Researcher: A phenylalanine in a short loop between stretches of strand marks this site on a DUF4440 domain-containing protein from Pseudomonadota.

The target sequence is MDLAAHLLDLETQLHRQDVRADGIALRRLIAEDFFEFGVSGTVWTREAVIEALRGEAFSMREVSDFRLTLLADDVALVTYRGHRVATPHRPSSDSLRSSIWRLREGRWQMQFHQGTPLL

The starting nanobody is QVQLVESGGGLVQAGGSLRLSCGASGTDVSRNVFGWYRQASGKQRELVASITFRGFTEYADSVKGRFTISRDNAKNTVYLQMNSLKPEDTAVYYCKAQKVIDNRLKAYWGQGTQVTVSS

Computed backbone of the complex, before any changes:
């Protein structure tokens, strides 16, 4: 499996309901020094994101326009358009997404994520 | 050149079942993310089910528990088993494949198959 397919798989694992409910799985995917600029303007640390995901109602997500840019042998920029499917409690939304993935000790983990709303 | 051909649509009574097939050529189904979409007359196309490279599945709330997406790598085919069909499931159903090529996600669509559910 090439790196782009691997990182697409890792990025989309974070969209899965079972993974978002599993703190062990999330800590394997998200680096300890992770932070995120959320679409609401909130700055999230890894532990804050894991807690927020536990409380969030699930909705299906679609990825389009995915692109990998390898910035260094151990640093990857992932960009894509994300679509969150509407639920009875939340309307659908679209955003542009970016993630920095780092390879450390043989494992890729997300170090940074940012969403930009398309409203 | 990736080609997707849907089949298995038709007319069925409410409460009935139907299985759609998406036959792929020019790619292995195991190397693609697949989605089934539907478009009812006058409405936007919507994602109803997806399956990843690794075989993980997701469903829209409107079809959860009634529809099952699956794949058969030997036949190079993706299926949508639709049970307990309702008149509101009436739509043209499309399969979509997405494959990573040159660090980008490329999308391919089938031509669609009509499903009509009568009361």
């Amino acid at each position: 499996m090439d790196l782009a397919a691997h990182l697409l798989d890792l990025e989309t694992q974070l969209h899965r309901q079972d993974v978002r409910a599993d703190g062990i799985a999330l800590r394997r995917l998200i680096a300890e020094d992770f932070f995120e600029f959320g679409v609401s303007g909130t700055v999230w640390t890894r532990e804050a994101v894991i807690e927020a995901l536990r409380g969030e109602a699930f909705s299906m997500r679609e990825v389009s326009d995915f692109r990998l840019t390898l910035l260094a042998d151990d640093v990857a920029l992932v960009t894509y358009r994300g679509h969150r499917v509407a639920t009875p409690h939340r309307p659908s939304s679209d955003s542009l997404r970016s993630s920095i993935w780092r390879l450390r000790e043989g494992r890729w983990q997300m170090q940074f994520h940012q969403g930009t709303p398309l409203l | 050149q990736v080609q997707l051909v849907e089949s298995g649509g038709g007319l069925v009574q409410a409460g009935g079942s139907l299985r759609l097939s998406c036959g792929a050529s020019g790619t292995d189904v195991s190397r693609n993310v697949f989605g089934w979409y539907r478009q009812a007359s006058g409405k936007q196309r919507e994602l109803v089910a997806s399956i990843t490279f690794r075989g993980f599945t997701e469903y829209a709330d409107s079809v959860k528990g009634r529809f099952t997406i699956s794949r058969d790598n030997a036949k190079n085919t993706v299926y949508l088993q639709m049970n307990s069909l309702k008149p509101e499931d009436t739509a043209v159903y499309y399969c979509k494949a997405q494959k990573v090529i040159d660090n980008r996600l490329k999308a391919y669509w089938g031509q669609g198959t009509q499903v009509t559910v009568s009361s």

Numbering is sequential along each chain, not by an antibody scheme. How do they meet?

Modeller: That residue is target Phe66. In the binder's CDR3, Leu105 makes a backbone hydrogen bond with it, as Asn103 does with target Leu68. CDR2 reaches a target helix and nearby loops, while framework Tyr37 and Leu47 lie against target Glu62. All structures and binding changes here come from computation, not experiment.

Researcher: Take that design as the reference. Binder Arg104 rests against the like-charged target Arg67, and Leu105 against target Leu8 and Phe66. What does p.Arg104Leu + p.Leu105His do?

Modeller: Predicted affinity decreases sharply, and no reliable pose emerges. Polar histidine may suit that hydrophobic patch poorly, but either replacement could be responsible.

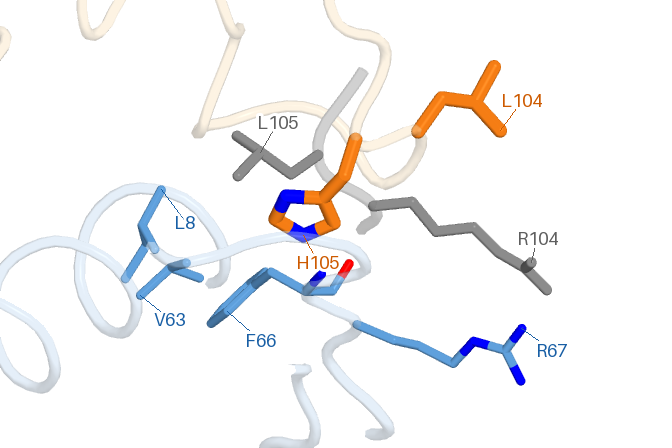
The p.Arg104Leu + p.Leu105His variant is laid onto the reference pose, with old side chains gray, new ones orange, and target Leu8, Phe66 and Arg67 blue. The close-ups each come from a single predicted structure, whose polar contacts are dashed; the discussion ignores those that don't recur across predictions.

Researcher: Val100 in CDR3 touches Ala4 and Ala5 on the target helix. What about p.Val100Ile?

Modeller: Predicted affinity increases, making this the reference. Isoleucine keeps both contacts and adds target Leu8 and Phe66, so its extra carbon probably fills spare hydrophobic space.

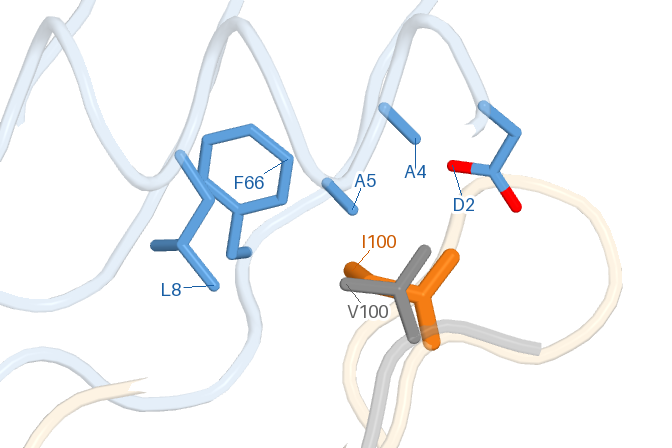
The p.Val100Ile replacement is shown with target Ala4, Ala5, Leu8 and Phe66.

Researcher: And p.Glu58Asp + p.Ile100Arg, changing that isoleucine along with a CDR2 glutamate that touches target Phe58?

Modeller: The predicted effect is strongly negative, with no dependable pose. A charge among hydrophobic residues is a plausible cause, though shortening binder residue 58 may contribute.

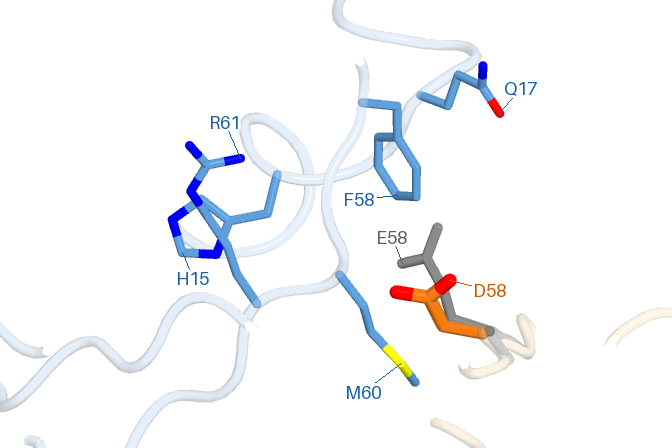
The p.Glu58Asp replacement is overlaid on the reference pose near target Phe58 and Met60.

Researcher: In CDR2, Ser50 grazes target Met60 and Phe56 lies against target Arg16. How does p.Ser50Asp + p.Phe56Gly fare?

Modeller: Predicted affinity is lower. Binder Asp50 and Glu58 both gain salt bridges to Arg16, and Glu58 hydrogen-bonds to the backbone of target Gln17, but Gly56 hardly reaches Arg16. The new polar contacts may not repay the loss of an aromatic ring against arginine.

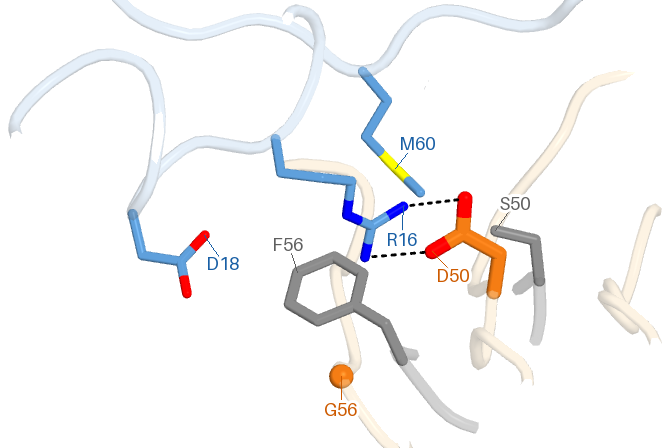
The p.Ser50Asp + p.Phe56Gly pair appears with target Arg16, Asp18 and Met60.

Researcher: Binder Ile100 contacts target Ala4, Ala5, Leu8 and Phe66. What happens with p.Ile100Trp?

Modeller: It is predicted to be highly deleterious. The variant has no convincing placement, perhaps because the indole is too bulky for that space.

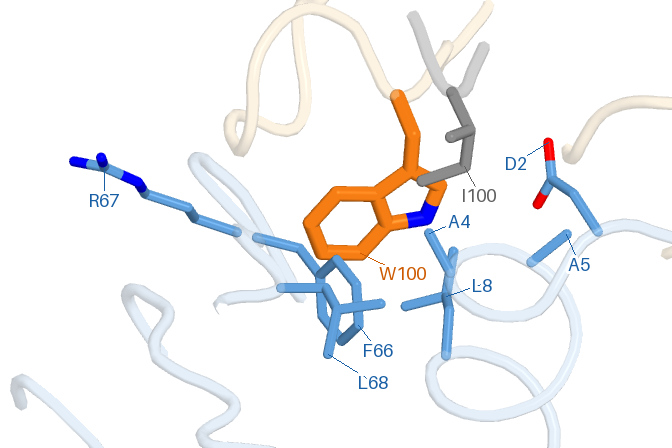
The p.Ile100Trp replacement is laid onto the reference pose beside target Ala4, Leu8 and Phe66.

Researcher: Binder Asn103 touches target Ala4 and Leu68, besides making its backbone bond. What about p.Asn103Met?

Modeller: Predicted affinity is far lower, and the pose is uncertain. Methionine has the same backbone groups, so asparagine may be helping the loop adopt the shape that presents them.

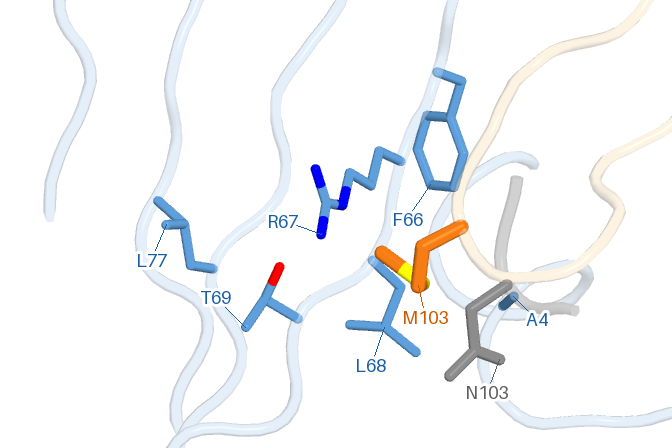
The p.Asn103Met replacement is superimposed on the reference pose near target Ala4, Arg67 and Leu68.

Researcher: How about p.Leu105Ile, where the binder's leucine meets target Leu8 and Phe66?

Modeller: Predicted affinity decreases greatly, without a trustworthy pose. Isoleucine branches closer to the backbone, which could disturb the fit against Phe66.

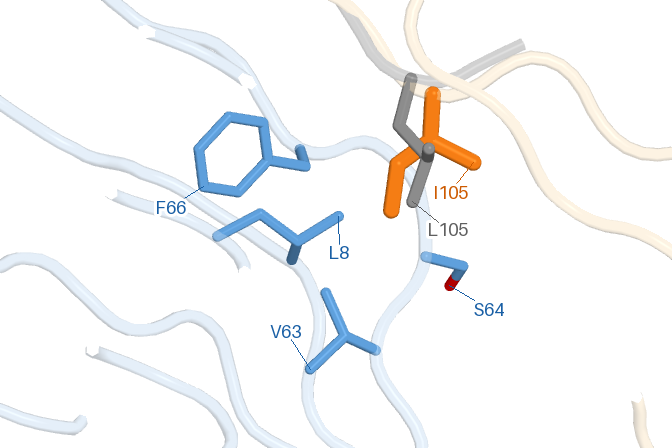
The p.Leu105Ile replacement is shown with target Leu8, Val63 and Phe66.

Researcher: Binder Phe56 contacts target Arg16, while Lys96 in CDR3 only brushes target Glu62. What does p.Phe56Trp + p.Lys96Tyr give?

Modeller: A large negative predicted effect. With no settled pose, I can only suggest crowding by the larger rings, or the loss of a positive charge near Glu62.

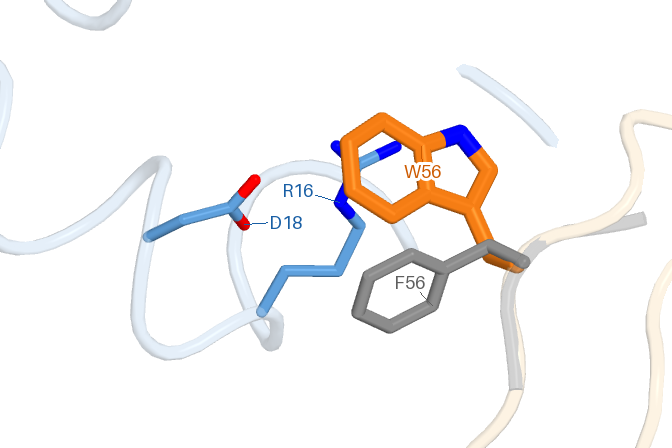
The p.Phe56Trp replacement is overlaid on the reference pose by target Arg16 and Asp18.

Researcher: And p.Phe56Tyr + p.Asn103Leu, where the phenylalanine meets target Arg16 and the asparagine meets target Ala4 and Leu68?

Modeller: Predicted affinity is much lower, and no contacts can be assigned reliably. This fits a loop-shaping role for Asn103, although the tyrosine's share is unknown.

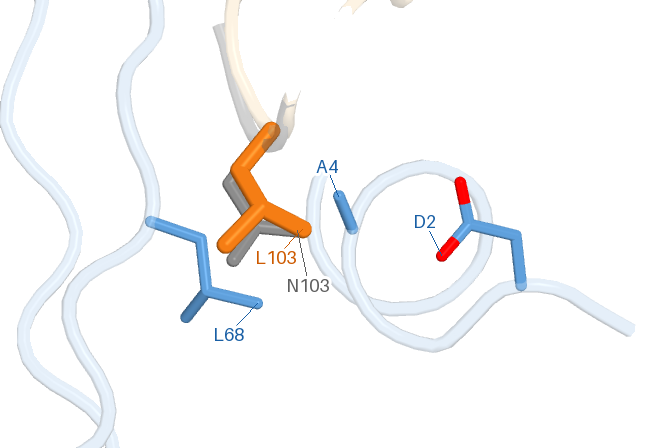
The p.Asn103Leu replacement appears with target Asp2, Ala4 and Leu68.

Researcher: Arg54 in CDR2 forms a salt bridge with Asp9 on the target helix. What does p.Arg54Gly do?

Modeller: It is predicted to be about neutral, so the reference stays. Glycine makes no lasting target contact, suggesting that the bridge adds little, as often happens where water competes for the charges.

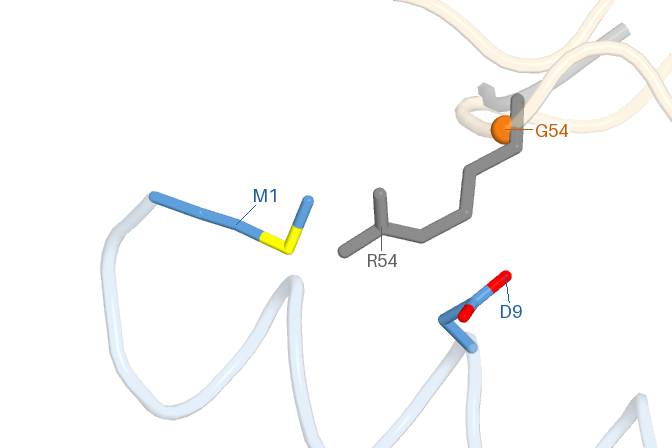
The p.Arg54Gly replacement is shown with target Met1 and Asp9.

Researcher: With binder Arg54 still on target Asp9, and binder Glu58 on target Phe58, what about p.Arg54Lys + p.Glu58Gln?

Modeller: Predicted affinity is higher, and both replacements join the reference. Lys54 keeps the salt bridge and touches target Met1, Gln58 lies against target Met60, and binder Lys96 gains a salt bridge to target Glu62. Removing a negative charge may suit this rather acidic site, but neither replacement can be credited alone.

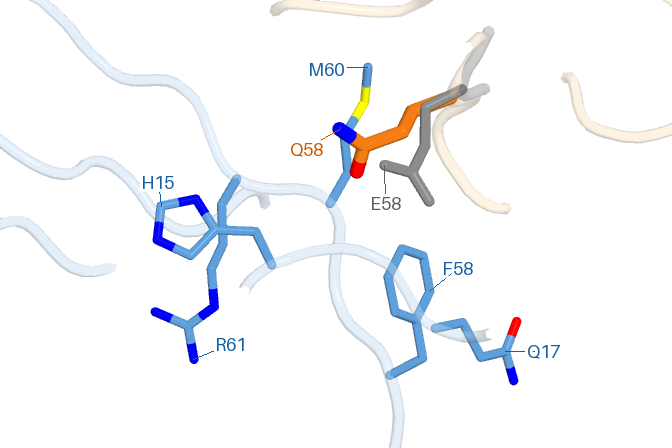
The p.Glu58Gln replacement appears near target Phe58, Met60 and Arg61.

Researcher: What does p.Ile100Phe do, given the isoleucine's contacts with target Ala4, Ala5, Leu8 and Phe66?

Modeller: Predicted affinity decreases. Phenylalanine touches the same residues, so the difference probably lies in shape, with a rigid ring fitting less comfortably than a branched aliphatic chain.

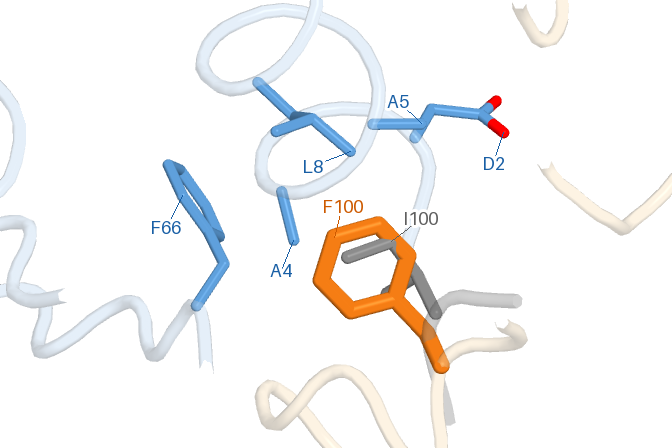
The p.Ile100Phe replacement is shown among target Ala4, Ala5, Leu8 and Phe66.

Researcher: Binder Leu105 still meets target Leu8 and Phe66. How does p.Leu105Ile fare in the present reference?

Modeller: Again it is predicted to be strongly deleterious. This time there is a pose, which retains both contacts and the backbone bond. The contacts therefore don't explain the loss, and the effect of branching remains an inference.

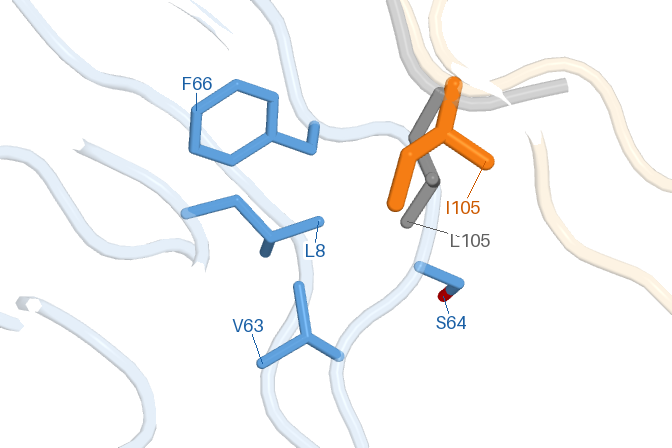
The p.Leu105Ile replacement appears beside target Leu8, Ser64 and Phe66.

Researcher: In CDR2, Phe53 now rests on target Ala5, and Tyr59 skims target Met60. What about p.Phe53Met + p.Tyr59Lys?

Modeller: The predicted effect is positive, and this variant becomes the reference. Met53 only brushes target Ala5 and Leu8, and Lys59 scarcely reaches Met60, so the contacts offer no clear reason.

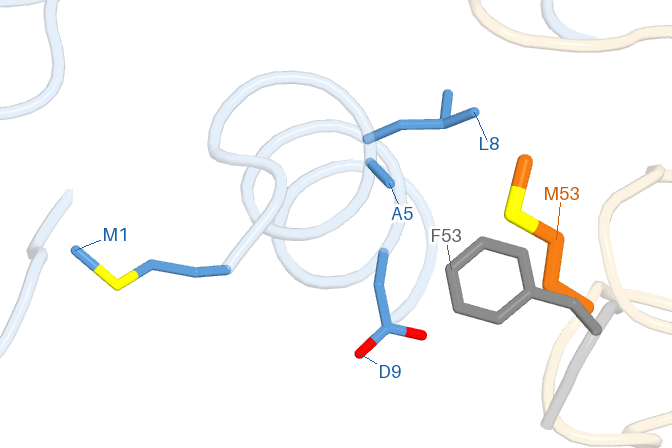
The p.Phe53Met replacement is shown with target Ala5, Leu8 and Asp9.

Researcher: Binder Ile100 now touches target Ala4, Ala5 and Phe66, with Leu105 placed as before. What comes of p.Ile100Ala + p.Leu105Ile?

Modeller: Predicted affinity decreases steeply. Ala100 reaches only Ala5, while Ile105 keeps the leucine's contacts. Binder Asn103 also loses target Ala4, and binder Leu47 loses target Val85. Looser packing may contribute, but p.Leu105Ile alone already carries a large predicted penalty.

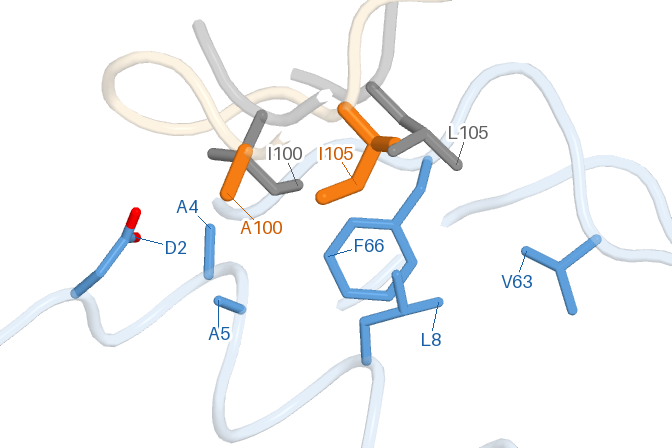
The p.Ile100Ala + p.Leu105Ile pair appears with target Ala4, Ala5, Leu8 and Phe66.

Researcher: Binder Lys54 pairs with target Asp9, and binder Arg104 sits against target Arg67. And p.Lys54Tyr + p.Arg104Gln?

Modeller: Predicted affinity is far lower. Tyr54 touches Asp9 without a salt bridge, Gln104 hydrogen-bonds to Arg67, and binder Met53 settles against target Ala5. These contacts leave the result unexplained, especially as glycine is tolerated at 54. Losing positive charge at both positions might matter.

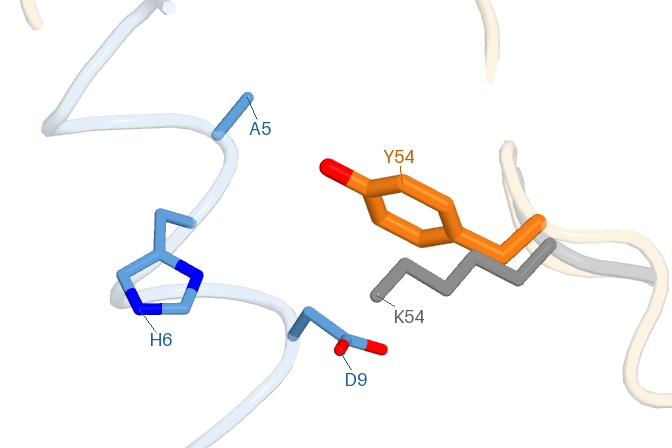
The p.Lys54Tyr replacement is shown near target Ala5, His6 and Asp9.

Researcher: What about p.Phe56Glu + p.Ile100Trp, with the phenylalanine on target Arg16 and the isoleucine on target Ala4, Ala5 and Phe66?

Modeller: The predicted effect is strongly negative. Glu56 finds no steady partner, while Trp100 keeps the isoleucine's contacts and adds target Leu8. Binder Lys96 and Gln98 gain hydrogen bonds to target Ser64 and the Asp65 backbone respectively, but binder Lys54 loses its packing against target Asp9. Tryptophan's bulk probably hurts again, and losing the ring at 56 may add to it.

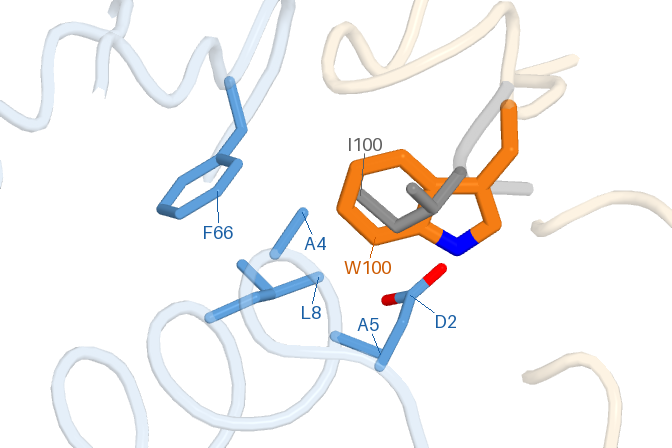
The p.Ile100Trp replacement appears among target Ala4, Ala5, Leu8 and Phe66.

Researcher: Which design comes out best overall?

Modeller: The one carrying p.Phe53Met + p.Arg54Lys + p.Glu58Gln + p.Tyr59Lys + p.Val100Ile. Its predicted affinity is far higher than the starting nanobody's, and its interface is modelled with confidence.

Its sequence is QVQLVESGGGLVQAGGSLRLSCGASGTDVSRNVFGWYRQASGKQRELVASITMKGFTQKADSVKGRFTISRDNAKNTVYLQMNSLKPEDTAVYYCKAQKIIDNRLKAYWGQGTQVTVSS

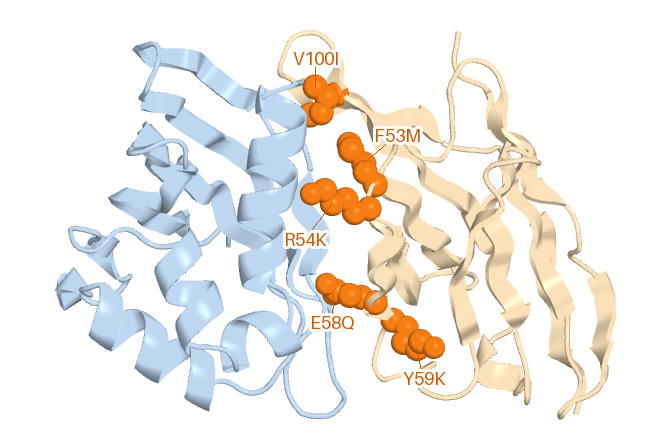
The whole final complex shows the target in pale blue and the binder in pale orange, with side chains that differ from the start as orange spheres.

Researcher: So what does this target want from a binder?

Modeller: The predictions favor a CDR3 closely fitted to target Ala4, Ala5, Leu8 and Phe66, with backbone bonds to target Phe66 and Leu68. That means isoleucine at binder position 100, leucine at 105 and asparagine at 103. They also favor keeping binder Phe56 against target Arg16, though it never changes alone.

Binder Tyr37, Leu47 and Gln98, all unvaried, cover target Met60 to Val63, where binder Lys96 pairs with Glu62. Binder Lys54 with Gln58, and Met53 with Lys59, are favored as pairs, although the salt bridge at 54 seems dispensable.

The predictions argue against aromatic bulk at 100, branching next to the backbone at 105 and hydrophobic replacements at 103. With less certainty, they discourage a charged or tiny residue at 100, replacing Arg104 merely because it faces another arginine, and trading close packing for extra polar contacts.